Biochemist: The target is the alginate biosynthesis transcriptional regulatory protein AlgB from Rhodobacterales, possibly just one domain.

Target sequence: MRNTPFSSKGAPPVLQPVNLNILSVDDDEIDRLRLSKLCRKAGMTAEFHEAATLDEMRQQLDAEQFDLVFLDHNLGMDTGLDALRLLVSHEDQVQAVPIMLTSATNYHIAVEAMRRGCADYIVKDELTTDSLMKSIASALERRALYGQLSSARASEKELRRIFQRFIVGCGPDLRLLLSRTLAGVRVIKSQARQDDSVPPAMLSDVSLLERSCKDLVVFMDDLDSVIDDTREFAAKASPNLLQ

Starting binder: SNKRIVKRQLRKLRLMVESDDEDVVDSAVKDLVGLLDFEGLGEEFAEALEKNSPREAASRMIDILERRYS

In silico complex, binder last:
Amino acid sequence: MRNTPFSSKGAPPVLQPVNLNILSVDDDEIDRLRLSKLCRKAGMTAEFHEAATLDEMRQQLDAEQFDLVFLDHNLGMDTGLDALRLLVSHEDQVQAVPIMLTSATNYHIAVEAMRRGCADYIVKDELTTDSLMKSIASALERRALYGQLSSARASEKELRRIFQRFIVGCGPDLRLLLSRTLAGVRVIKSQARQDDSVPPAMLSDVSLLERSCKDLVVFMDDLDSVIDDTREFAAKASPNLLQ
Amino acid sequence: SNKRIVKRQLRKLRLMVESDDEDVVDSAVKDLVGLLDFEGLGEEFAEALEKNSPREAASRMIDILERRYS
């Protein structure tokens, strides 16, 4: 006997979460443990893998595909740039998001890392749950920009898969962060429009920021509908909230 | 379409570079690296960062790109 419309009301309870595959490349075991604890505190659903050397890193990359790879800049006799080269040259790790971690700010190293394909470069002491999520959001935004500029269809499919895994793996915190950013820009825009002393060029600039945030949220919501996320998570980050 | 996307990004970057928040300026530098490398200006940006503050270096490179896309 068929049940009443209860089954048409909504999605079943949240399906099996996607486990993000995370690799930490760092010769310091304490730092690797600290990073894994931070990721769990941030609400990430992840499997954690470790490498202390480039040889161990190579073995891990050959054995499994990773979603997120943390590269310590100092790897004893090697550098995080050496590790980055190994990652970006690997045929099976195109989807991986590399984040370089260091003990100190150095713009020369940061620029070189970013030019070689790093998604972000962060001082270890500045990592918190909030800064980690902001870093991931920024990295995904940069990859989306490159996908739009390249216009490659295969690149677009890869971007959709990457976003899908991070949206599910990072859960509503990532969506909430992006939605809050958009809401904040909208408040600033509304206040600027009410202030006759605000130059029209500044209003135009704020409107551009709003559209950029909105486009990214809409793009991520599109990916959610493809992976059949729950309506509750979509509603918290959806364009309806951001109207 | 690429021209419109780049112009939008340049306006966003200009706003970020003018921020009082150094973390926002740092984010603009990171965003610029990929765009400048795509435009063949990666070495010029690296040189500008050696000689100038991150804010000044980024502003200079944005000026160059704004001229290209004007």

Structural biologist: Every structure and outcome here is a computed prediction, untested by experiment.

Biochemist: The first round makes I5->Y, K12->M and L35->F in the binder. In helix 1, I5 rests against target Q148 and L149, and K12 pairs with target E141. In helix 2, L35's backbone hydrogen-bonds to target Y146. Is that predicted to help or harm binding?

Structural biologist: Harm. No reliable pose emerges. Added bulk or the lost salt bridge could be responsible.

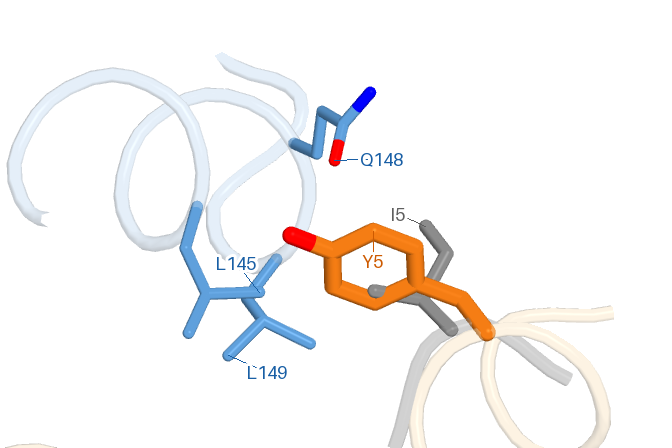
I5->Y near target L145, Q148 and L149 on the earlier pose, with the old side chain gray, the new orange and target residues blue. Only one of the repeated predictions is pictured each time, with dashes for its possible hydrogen bonds; the text follows the consensus of the predictions, so the two can differ.

Biochemist: Next come R8->I, V33->R and, in helix 3, G42->S. V33 sits against target V111, M114 and R115; the others only graze the target. Does predicted binding rise?

Structural biologist: No, it falls, and placement becomes uncertain. Arginine at 33 may suit neither that greasy patch nor its positive neighbor.

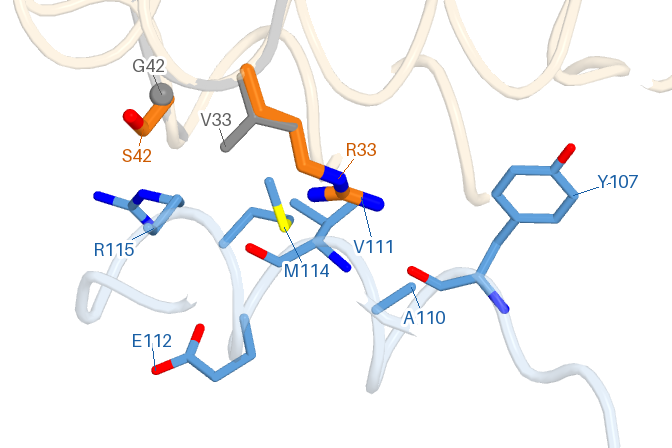
V33->R and G42->S on the earlier pose, near target V111, M114 and R115.

Biochemist: In helix 2, D37 forms a salt bridge with target R115, and F38 touches target L149. Do D37->E and F38->I leave predicted affinity intact?

Structural biologist: It actually increases, making this the baseline. E37 keeps the bridge and also lies against R115, while I38 contacts both Y146 and L149. Either closer fit could contribute.

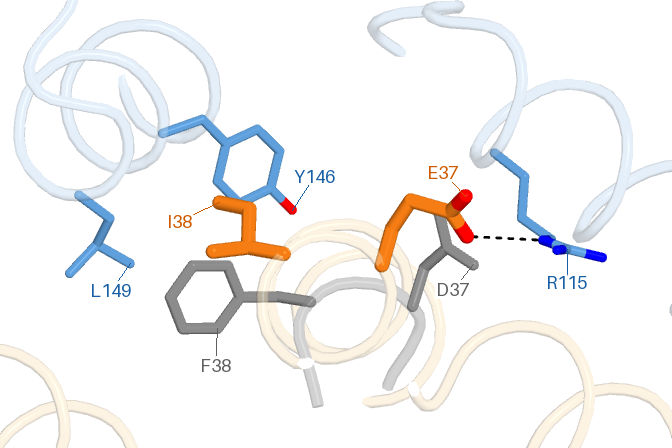
D37->E and F38->I with target R115, Y146 and L149.

Biochemist: K30 pairs with target D120 and hydrogen-bonds to target Y121's backbone; D31 pairs with target R142. Do K30->G and D31->T help or harm in the prediction?

Structural biologist: They harm greatly, leaving no dependable pose. Both charge pairs are removed, and glycine may loosen the helix.

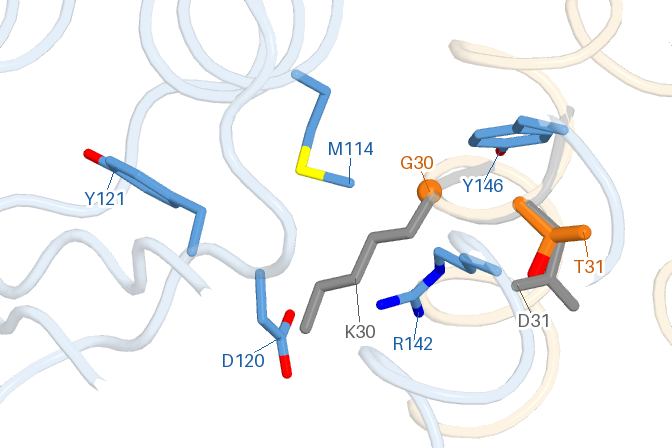
K30->G and D31->T on the earlier pose, near target D120, Y121 and R142.

Biochemist: Now R8->W, V33->I, G34->V and E43->Q. On this baseline, R8 pairs with target D215, V33 occupies its greasy patch, G34's backbone bonds to target Y146, and E43 brushes target R115. Does computed binding rise?

Structural biologist: Yes, sharply, and all four join the baseline. The pose shifts: W8 meets target V206 and L209, I33 keeps its patch, V34 covers R142 and Y146, and Q43 hydrogen-bonds to R115. Binder Q9 also gains a bond to Y146. Extra nonpolar burial plausibly helps, though no replacement is isolated.

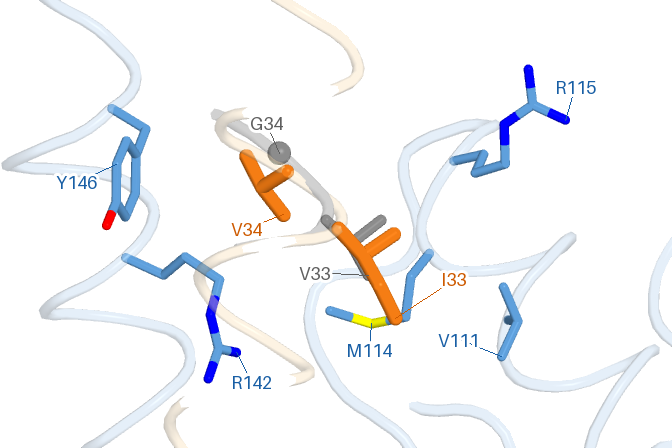
V33->I and G34->V with target V111, M114, R115, R142 and Y146, the old binder laid onto the new pose.

Biochemist: W8 and V34 hold those contacts, D31 pairs with target R142, and I38 touches target Y146 and S150. Does modelled affinity survive W8->I, D31->K, V34->G and I38->E?

Structural biologist: No, it drops steeply, without a trustworthy pose. Lysine would likely repel R142, and the others give up nonpolar surface.

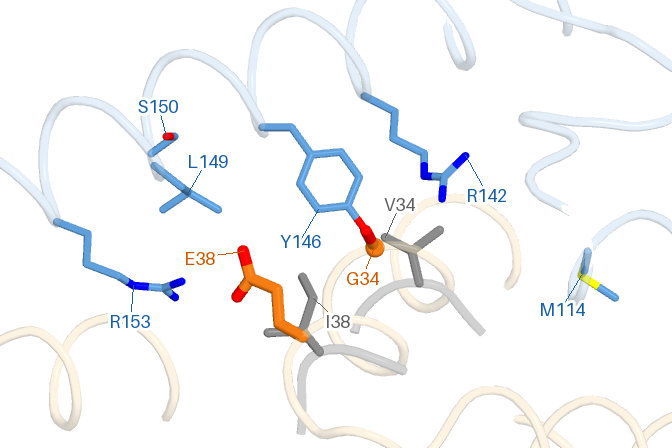
V34->G and I38->E near target R142, Y146, L149 and S150.

Biochemist: Consider W8->M, R11->Q and I33->D. W8 lies on target V206 and L209, R11 pairs with target D205, and I33 covers target V111 and M114. Predicted help or harm?

Structural biologist: Severe harm, with no settled placement. Burying aspartate is probably costly; variants with either charge at 33 fare badly.

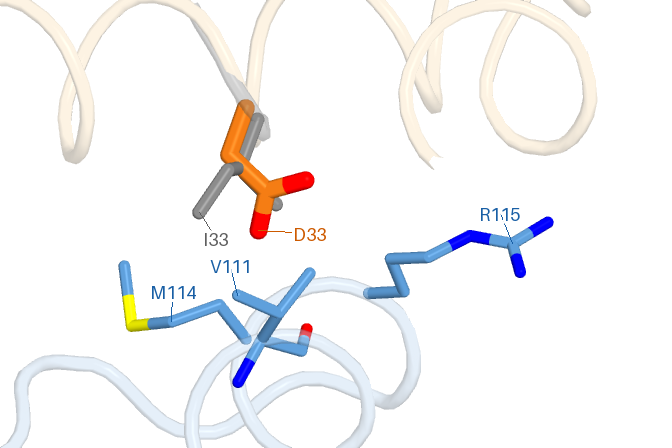
I33->D on the earlier pose, near target V111, M114 and R115.

Biochemist: Then K30->Q, L35->K, E37->S and, in helix 3, L49->R. The old residues contact target D120, Y146, R115 and V111, respectively. Is binding expected to rise?

Structural biologist: No, it plunges, and the pose is unresolved. Two salt bridges disappear while two leucines become charged, any of which might matter.

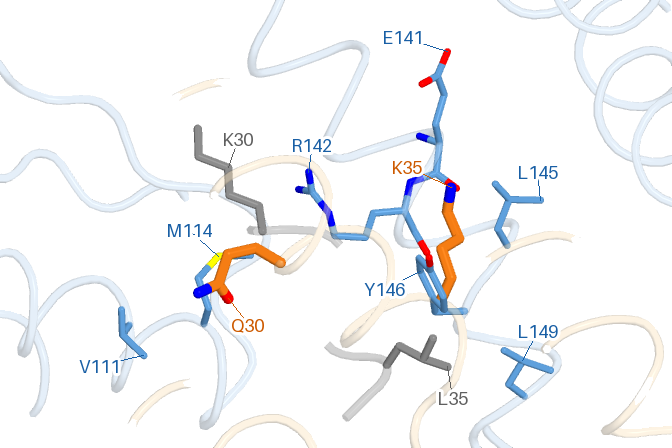
K30->Q and L35->K on the earlier pose, near target M114, R142 and Y146.

Biochemist: What about N2->L, K7->Y, L13->A and V34->Q? N2 touches target L149, K7 and L13 make glancing contacts, and V34 covers target R142 and Y146. Is predicted affinity intact?

Structural biologist: No, it drops substantially. The binder shifts, L2 meets target A152, and Y7 and A13 make no lasting contact. Q34 bonds to the backbone of target M114 and C118, but Q9 loses its bond to Y146. New hydrogen bonds may not repay a disturbed fit.

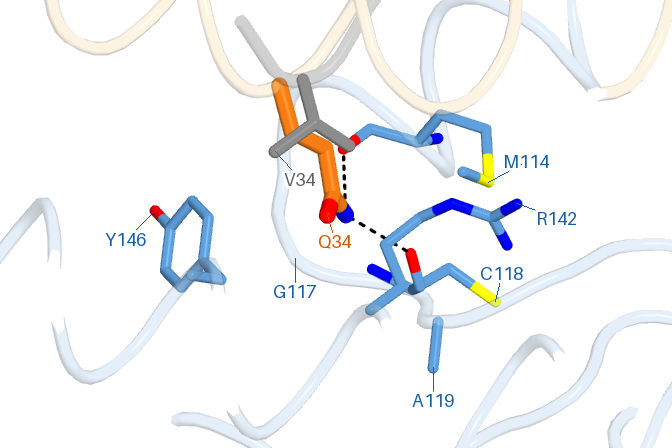
V34->Q with target M114, C118, R142 and Y146.

Biochemist: R11 and E37 form salt bridges with target D205 and R115, and L35 leans on target Y146. Should R11->F, L35->M and E37->Q help or harm predicted binding?

Structural biologist: Harm, heavily; no convincing pose remains. Glutamine keeps glutamate's size without its charge, so losing the R115 bridge is one suspect.

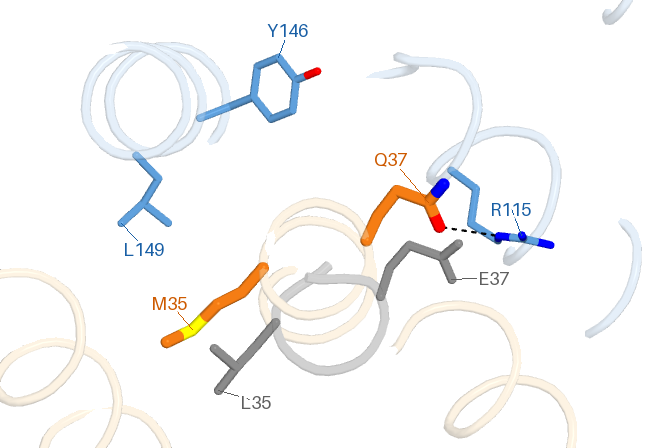
E37->Q and L35->M near target R115, Y146 and L149.

Biochemist: In helix 1, R4 bonds to target S204 and D205, while L35 in helix 2 contacts target Y146. Does modelled binding rise with R4->N and L35->W?

Structural biologist: No, it falls. N4 only skims target V198 and M202. W35 still reaches Y146, but the pose moves. Lost polar contacts or added bulk could explain it.

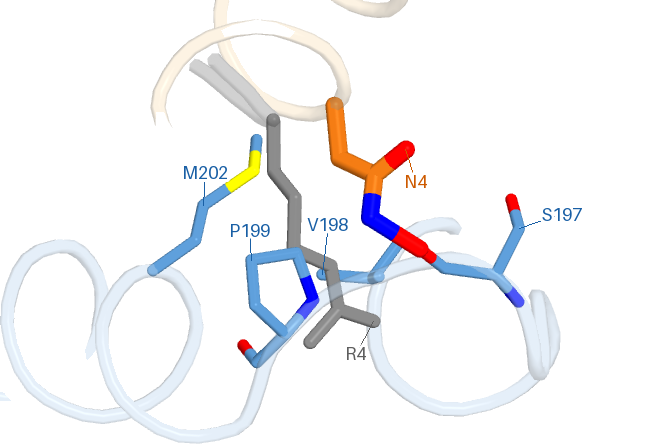
R4->N near target V198 and M202, the old binder laid onto the new pose.

Biochemist: Take N2->I, R11->S, K30->R and Q43->L. The originals contact target L149, D205, D120 and R115, respectively. Is computed affinity intact?

Structural biologist: Yes, it is about level, so the baseline stays. In a shifted pose, I2 touches target L149 and A152, S11 disengages, and L43 hardly reaches R115. R30 preserves the D120 bridge and Y121 bond, suggesting either positive residue serves. R11's bridge looks dispensable, although binder E39's new bridge to target R153 may compensate.

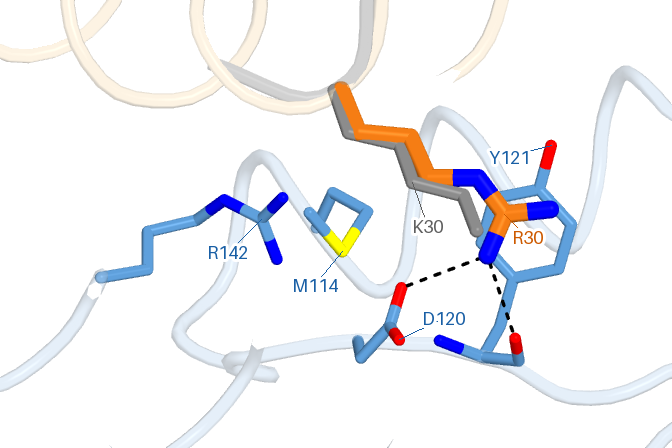
K30->R with target M114, D120, Y121 and R142, the old binder laid onto the new pose.

Biochemist: Now N2->S, R4->A, D26->M and G42->W. N2 touches target L149, R4 binds target S204 and D205, D26 has no stable partner, and G42 grazes target R115. Help or harm, as predicted?

Structural biologist: Considerable harm. S2 bonds to target E156, A4 disengages, M26 brushes target Y107 and Y121, and W42 lies on V111 and R115. The binder shifts, losing the Q9 and K30 hydrogen bonds to Y146 and Y121. Tryptophan's bulk may displace it, though both variants lacking R4 fare poorly.

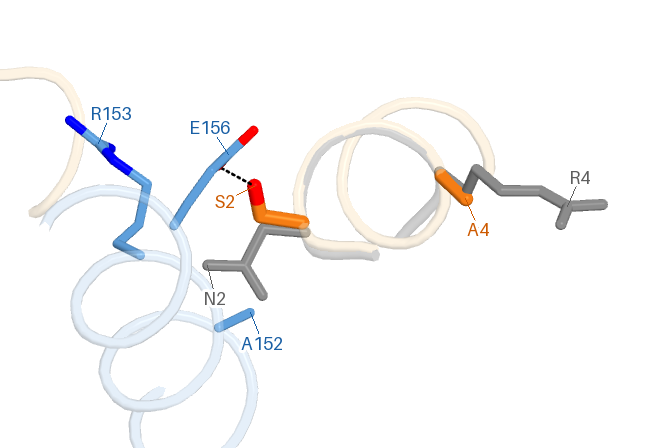
N2->S and R4->A near target A152, R153 and E156, the old binder laid onto the new pose.

Biochemist: N2 contacts target L149, K12 now lacks a steady partner, and S27 in helix 2 skims target R142. Does predicted binding rise after N2->K, K12->R and S27->N?

Structural biologist: Yes, it rises, and this becomes the baseline. R12 hydrogen-bonds to target Y146, and K30 gains contact with R142, while K2 and N27 touch the target only lightly. Arginine's reach may be the benefit, but it is not tested alone.

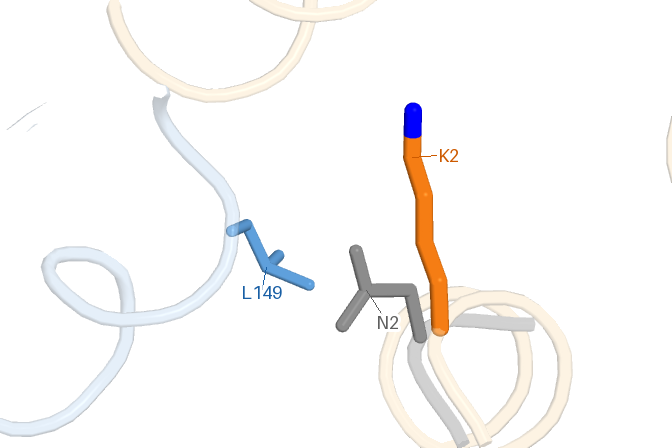
N2->K beside target L149, the old binder laid onto the new pose.

Biochemist: I5 rests on target L149; R12, D31 and L35 all contact target Y146, with D31 also pairing with R142. Do I5->E, R12->Y, D31->E and L35->F preserve expected affinity?

Structural biologist: No, it drops sharply, with no credible pose. Glutamate probably suits L149 poorly, and the other replacements may crowd Y146.

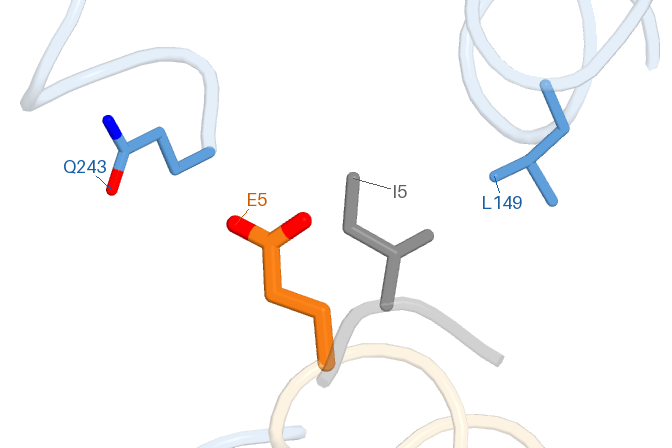
I5->E on the earlier pose, near target L149 and Q243.

Biochemist: Which design comes out best?

Structural biologist: The one combining rounds 3, 5 and 14, predicted to bind far better than the start: SKKRIVKWQLRRLRLMVESDDEDVVDNAVKDLIVLLEIEGLGQEFAEALEKNSPREAASRMIDILERRYS

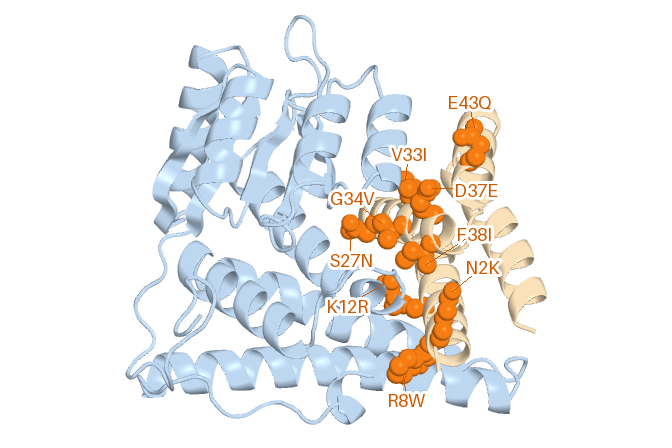
The final complex, target pale blue and binder pale orange, with side chains changed from the start as orange spheres.

Biochemist: So what does this target want?

Structural biologist: The predictions favor an interface carried mainly by binder helix 2. Nonpolar I33 and L49 cover target V111, with I33 also on M114; V34 and L35 meet target Y146; and I5 and I38 meet target L149. Helix 1 adds hydrogen bonds to Y146 from Q9 and R12.

Around that core, they favor lysine or arginine at binder position 30 for target D120, aspartate at 31 for target R142, and an acid at 37 for target R115, supported by Q43. They disfavor designs that remove those charge pairs, put charges at the nonpolar positions, or replace L35. Because replacements always come in groups, each individual preference remains an inference.